# Editing a minibinder against the mRNA interferase RelE/StbE

A tryptophan, with its broad ring and its hydrogen-bonding nitrogen, marks the binding site on our target, the mRNA interferase RelE/StbE from Pseudomonadota. It sits on a helix, near a strand carrying a leucine and a phenylalanine and a second helix rich in lysine and arginine.

Target sequence: MPYELDFAESAAREWGKLDSTVKRQFAKKPTERLENPHVPSSRLHDMKDCYKIKLRASGYRLVYRVEDRTVTVFVIAVGKREKNRVYVDAQDR

Starting minibinder, 88 residues: MTVEEVFERAEKARKTMKEVSKDTDPKFALLIMILRKLMRRIEEVAEELKEATDPKEIERVKEKLNNTINKFFALYDIYAFRKAEAEQ

A model of the two together, with the target as the first chain:
């Protein structure tokens, strides 16, 4: 059963600033995640039910939270890695 | 961003939603429903902005509208790229 996809307001703003190539790369990678969003190797240990998707070539990362009660993948941060900056931003959301 | 620019973004969202609404594929029904709910919210906030007269209220509602439009287009990007992939 595919999960629904939603964005925090700040994450949607960050998403809008990405160029189209980065957006396409993120959109294709999360398709598999929406079917199976609990990915142990991507889990963020400091944030309950949160996971990351990395774009190795560009250094961009996307952080999402899985809300099983609502069957929702909730994107909480998107950005270029700046030594944990994207994870710190996600914690405040 | 000016009020006029935000209204232009809302019009782009409206045109986009008209095209999305033509899609009857049940695989995308949930995404389309979410996009439609966001479009309804965009229209509500856009009307609120047209009625606002206090400068602080105008700025607050403008930001709210812009944030809602941002979420709409983020979800639309996901819908569109998934749709294109499915048609391969």
């Amino acid at each position: 059963m595919p999960y629904e996809l939603d964005f925090a307001e700040s994450a949607a703003r960050e998403w809008g600033k990405l160029d189209s190539t980065v957006k396409r790369q993120f959109a294709k990678k999360p398709t598999e995640r929406l079917e199976n969003p609990h990915v142990p190797s991507s889990r963020l240990h400091d944030m309950k039910d949160c996971y990351k998707i990395k774009l190795r070539a560009s250094g961009y990362r996307l952080v999402y939270r899985v809300e099983d009660r609502t069957v929702t993948v909730f994107v909480i941060a998107v950005g270029k890695r700046e030594k944990n900056r994207v994870y710190v931003d996600a914690q405040d959301r | 961003m000016t009020v006029e620019e935000v209204f232009e973004r809302a019009e782009k969202a409206r045109k986009t939603m008209k095209e999305v609404s033509k899609d009857t594929d049940p695989k995308f029904a949930l995404l389309i429903m979410i996009l439609r709910k966001l479009m309804r919210r965009i229209e509500e906030v856009a009307e609120e902005l047209k009625e606002a007269t206090d400068p602080k209220e105008i700025e607050r509602v403008k930001e709210k509208l812009n944030n809602t439009i941002n979420k709409f287009f983020a979800l639309y990007d996901i819908y569109a790229f998934r749709k294109a992939e499915a048609e391969q």

The binder lays helix 3 across that tryptophan, W15, and the target's L5 and F7, while binder helix 2 reaches the target's E4. Each step edits the baseline, meaning the best binder so far. All structures and outcomes here are computed, and none is measured in an experiment.

## Step 1: F81→K

F81→K, on binder helix 3, is predicted to be very harmful. The phenylalanine rests against the target's K23, R24 and A27, whereas the lysine variant cannot be placed reliably. Losing a nonpolar ring while bringing positive charge toward basic residues is a likely cause. F81 stays.

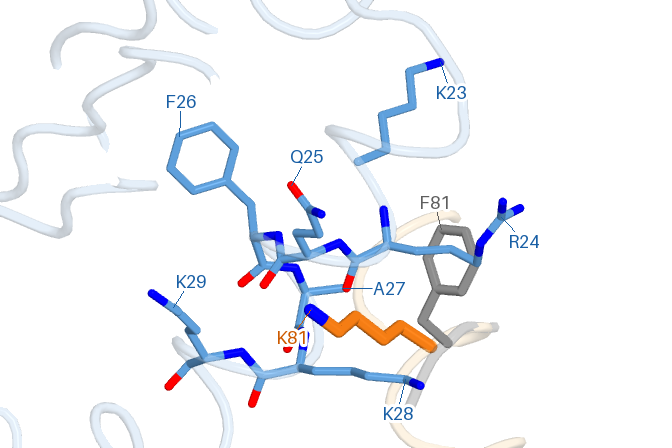
F81→K laid onto the earlier pose, with the old side chain gray, the new one orange and target residues, including K23, R24 and A27, blue. Dashes in these pictures mark polar contacts in a single prediction; the text follows the consensus of the predictions, so the two can differ.

## Step 2: A74→Y

With A74→Y, the design scores far below the baseline. This helix 3 alanine lies against the target's F7 and W15, and with tyrosine no dependable complex emerges. A space that suits a methyl group probably cannot take a ring.

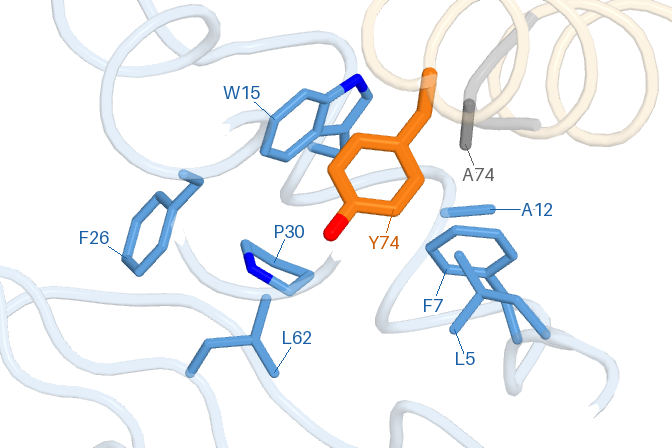
A74→Y with target residues including F7, A12 and W15.

## Step 3: A74→M

A74→M is predicted to be strongly harmful. Methionine is nonpolar and flexible, yet putting it where alanine meets the target's F7 and W15 leaves the binding mode uncertain. That points to size as the problem, and A74 is kept.

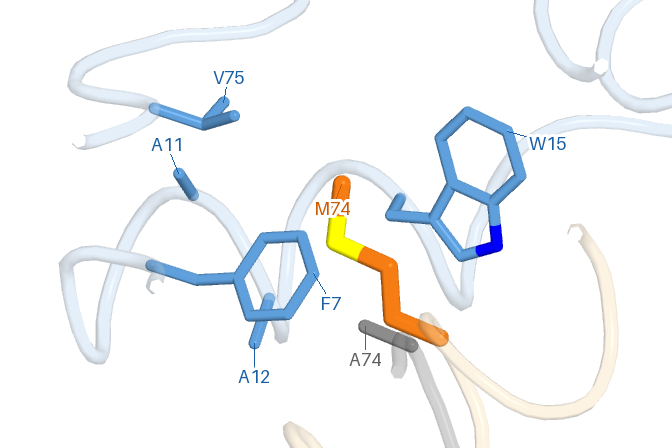
A74→M among target residues including F7, A11, A12 and W15.

## Step 4: A74→W and I78→L

Together, A74→W and I78→L score far below the baseline. I78, a helical turn beyond A74, touches the target's L5, W15 and A27, and the variant has no trustworthy pose to compare. The earlier steps make the bulky tryptophan a suspect, but the leucine's share is unknown. Neither edit is kept.

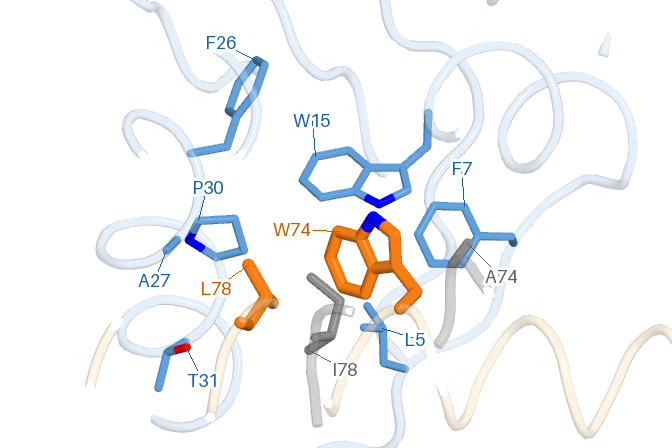
A74→W and I78→L with target residues including L5, F7, W15 and A27.

## Step 5: L30→H

L30→H, on binder helix 2, is predicted to be helpful. Leucine touches the target's E4. Histidine keeps that contact, reaches the target's P2 and hydrogen-bonds to the backbone of Y3. Its polar ring plausibly suits backbone groups that leucine cannot satisfy.

Elsewhere, binder K37 gains a salt bridge to target E4, and binder R82 a hydrogen bond to target T31. Binder N70, I78 and F81 lose contact with target A12, L5 and A27, respectively. H30 joins the baseline.

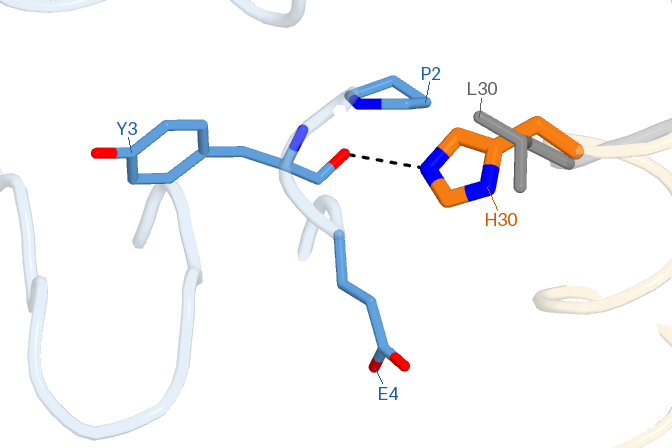
L30→H beside the target's P2, Y3 and E4, with the old binder laid onto the new pose.

## Step 6: K71→Q and I78→A

The helix 3 pair K71→Q and I78→A scores far below the baseline. Glutamine preserves the lysine's hydrogen bond to the backbone of target F7, but trades a salt bridge to D6 and packing against F7 for contact with E9 and A12. I78 now leans on the target's F7 and W15, while alanine only grazes L5 and T31. Lost charge pairing and lost nonpolar bulk could both contribute, and both edits are dropped.

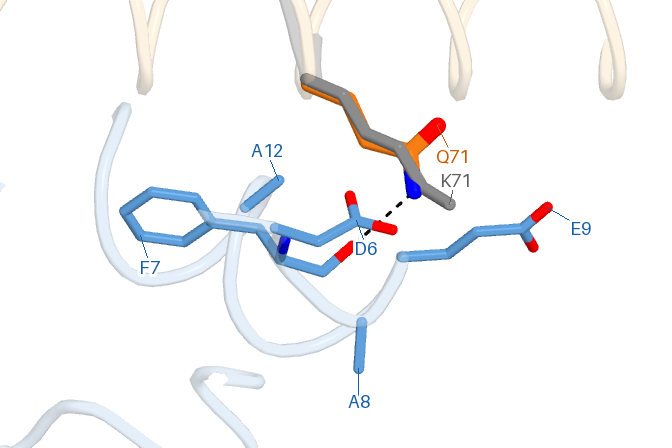
K71→Q with the target's D6, F7, A8, E9 and A12.

## Step 7: L75→I and R82→M

L75→I with R82→M, both on helix 3, scores above the baseline. Isoleucine keeps the leucine's contacts with target L5 and F7. Methionine gives up the arginine's hydrogen bond to target T31 but lies along A27, K28 and T31, and binder I34 gains contact with target L5. Broader nonpolar packing may explain the gain, though neither edit can be credited alone. Both are carried forward.

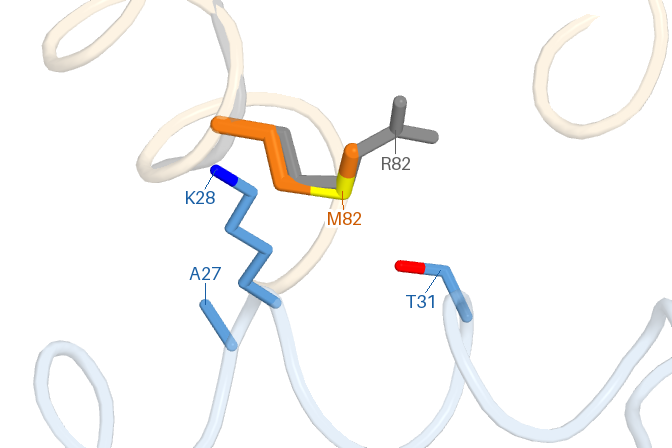
R82→M beside the target's A27, K28 and T31.

## Step 8: F81→L

F81→L is predicted to be harmless, scoring about level with the baseline. Leucine still meets the target's K23 and R24 but no longer S20, and binder M82 loses target A27. Unlike lysine, a smaller nonpolar residue seems adequate against the carbon stems of those basic side chains. With no gain, F81 stays.

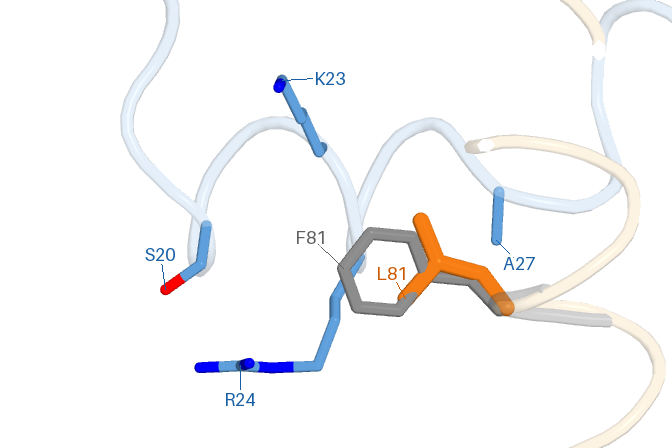
F81→L with the target's S20, K23, R24 and A27.

## Step 9: K50→R and E85→D

K50→R and E85→D together are predicted to be harmless. Position 50, on helix 2, has no lasting target contact with either side chain. Near the end of helix 3, E85 only brushes target K28, and aspartate brushes R24 and K28. Both edits preserve charge away from the core of the interface, which may be why little changes. The baseline stands.

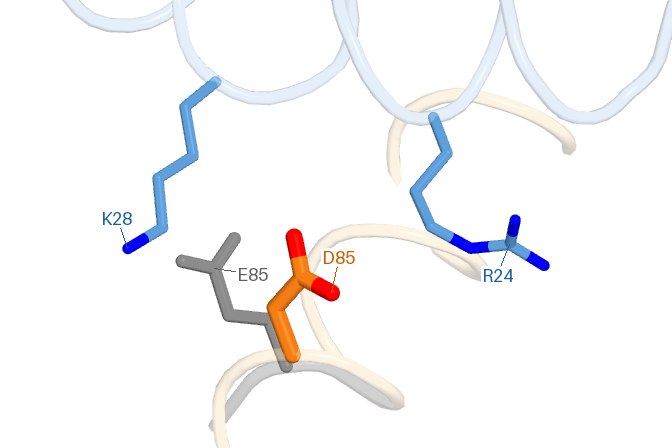
E85→D near the target's R24 and K28.

## Step 10: F81→L and E85→D

Combining F81→L with E85→D is predicted to be very harmful. L81 contacts the target's K23, R24 and A27, and D85 now settles against T31. Meanwhile binder H30, L31 and I34 lose their packing against target P2, T31 and L5, respectively, suggesting a shift at the expense of helix 2. Edits tolerated in separate designs need not be tolerated together, and this pair is discarded.

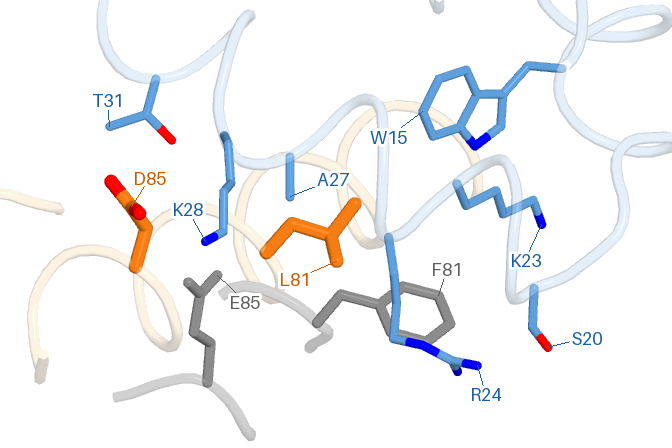
F81→L and E85→D with target residues including K23, R24, A27 and T31.

## Step 11: D77→M and E85→D

D77→M plus E85→D scores far below the baseline. On helix 3, D77 packs against target W15 and K23, hydrogen-bonding to the first and forming a salt bridge with the second. Methionine merely skims W15, while position 85 remains marginal. The lost polar bonds are the likelier cause, although step 10 warns against dismissing E85→D. Neither is adopted.

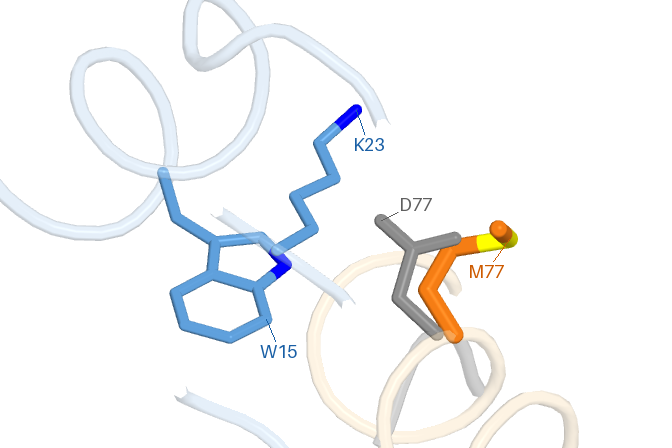
D77→M beside the target's W15 and K23.

## Step 12: N67→I and A74→R

N67→I and A74→R are jointly predicted to be strongly harmful. N67, on helix 3, hydrogen-bonds to target E9, which an isoleucine side chain cannot do, and arginine probably crowds the alanine's place at target F7 and W15. The variant's placement is too uncertain to check either idea. The baseline is unchanged.

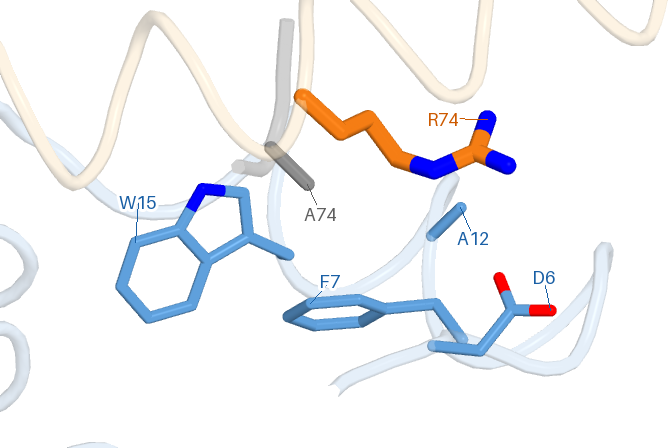
A74→R with the target's D6, F7, A12 and W15.

## Step 13: N67→R and A74→M

A design carrying N67→R and A74→M scores far below the baseline. R67 touches target E9 without the asparagine's hydrogen bond. M74 reaches target A12 as well as F7 and W15, but binder L31, I34 and K71 lose packing against target T31, L5 and F7, respectively. The longer side chain at 74 may prop the surfaces apart, though either edit could contribute. Both are set aside.

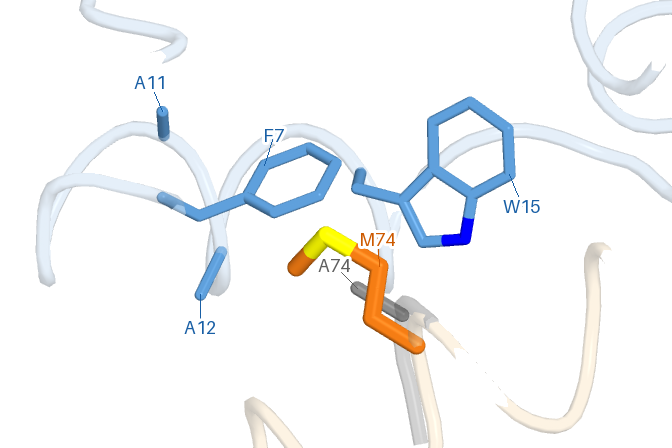
A74→M with the target's F7, A11, A12 and W15.

## Step 14: K71→L and D77→K

K71→L with D77→K is predicted to be very harmful. In the baseline these positions form salt bridges with target D6 and K23. Leucine removes one charge, and lysine reverses the other, presumably repelling K23. No reliable pose results, so this explanation rests on the old contacts. K71 and D77 remain.

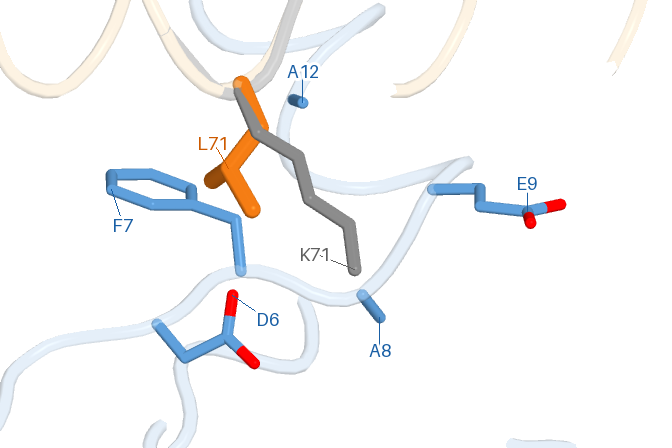
K71→L laid onto the earlier pose, near target residues including D6, F7 and E9.

## Step 15: N67→R

On its own, N67→R scores below the baseline. Arginine still packs against target E9 and replaces the hydrogen bond with a salt bridge. That looks favorable, so the contacts do not explain the drop. The loss is smaller than in step 13, implying that A74→M adds harm there. N67 is retained.

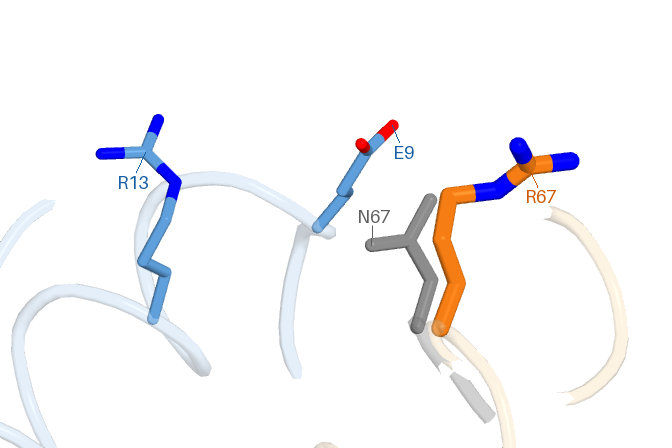
N67→R near the target's E9 and R13.

## Step 16: A74→M and E85→G

Pairing A74→M with E85→G is predicted to be strongly harmful. M74 again adds contact with target A12, while binder D77 and M82 lose packing against target K23 and K28, respectively. Glycine gives up the glutamate's faint contact and may loosen the helix end. Crowding at 74 would fit step 3, but the glycine's effect is not isolated. Neither edit is kept.

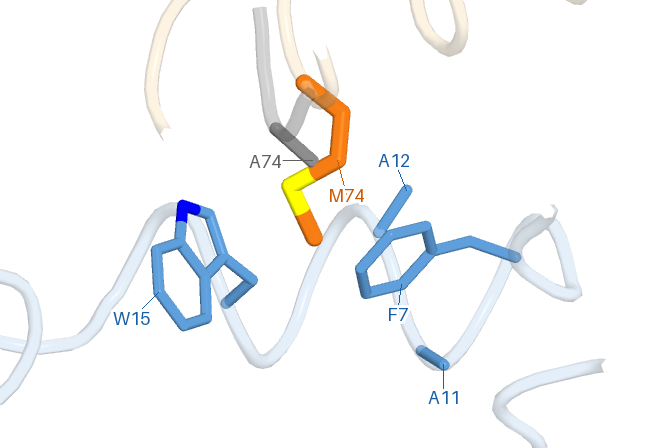
A74→M amid the target's F7, A11, A12 and W15.

## Step 17: E5→Q

E5→Q, on binder helix 1, is predicted to be harmless, with no clear gain. Neither glutamate nor glutamine holds a contact with the target, so this charge probably matters little to the interface. The baseline keeps E5.

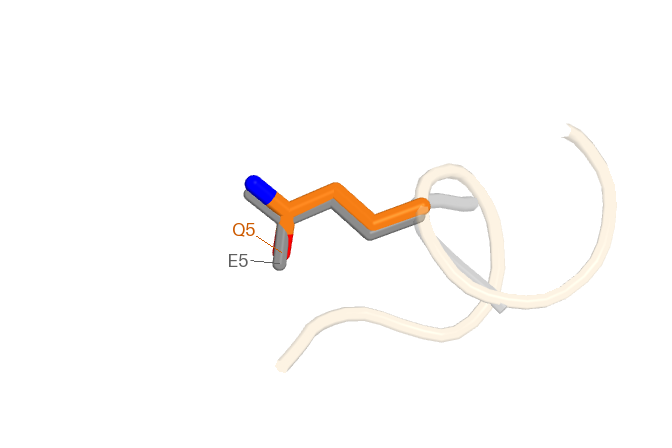
E5→Q, with no target residue close enough to be drawn.

## The resulting design

The best design is the one from step 7, carrying L30→H, L75→I and R82→M. It scores far above the starting binder, and its interface is predicted with confidence.

Final sequence: MTVEEVFERAEKARKTMKEVSKDTDPKFAHLIMILRKLMRRIEEVAEELKEATDPKEIERVKEKLNNTINKFFAIYDIYAFMKAEAEQ

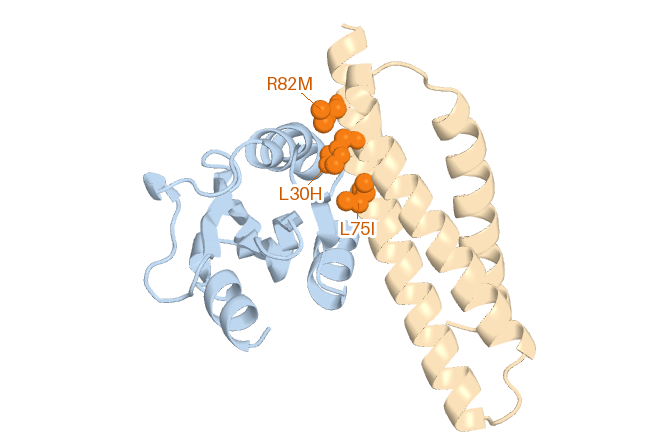
The final complex, with the target pale blue, the binder pale orange and side chains that differ from the start as orange spheres.

## What this target wants

The predictions favor a binder whose helix 3 fits closely over the target's L5, F7 and W15, with a small alanine at 74 and larger nonpolar residues at 75 and 78. Around that patch they favor matched polar partners: binder N67 for target E9, K71 for target D6 and the F7 backbone, and D77 for target W15 and K23. The evidence for 71, 75, 77, 78 and 82 comes only from paired edits.

Along the target's basic helix, the favored side chains are nonpolar, with phenylalanine or leucine at 81 and methionine at 82. On binder helix 2, H30 offers a hydrogen bond to the target's Y3 backbone, supported by I34 and K37 at target E4.

The predictions argue against bulk at 74, lysine at 81, arginine at 67, and designs that strip the charges at 71 and 77 or shrink 78. They also disfavor leucine at 81 combined with aspartate at 85, even though each is tolerated in another design.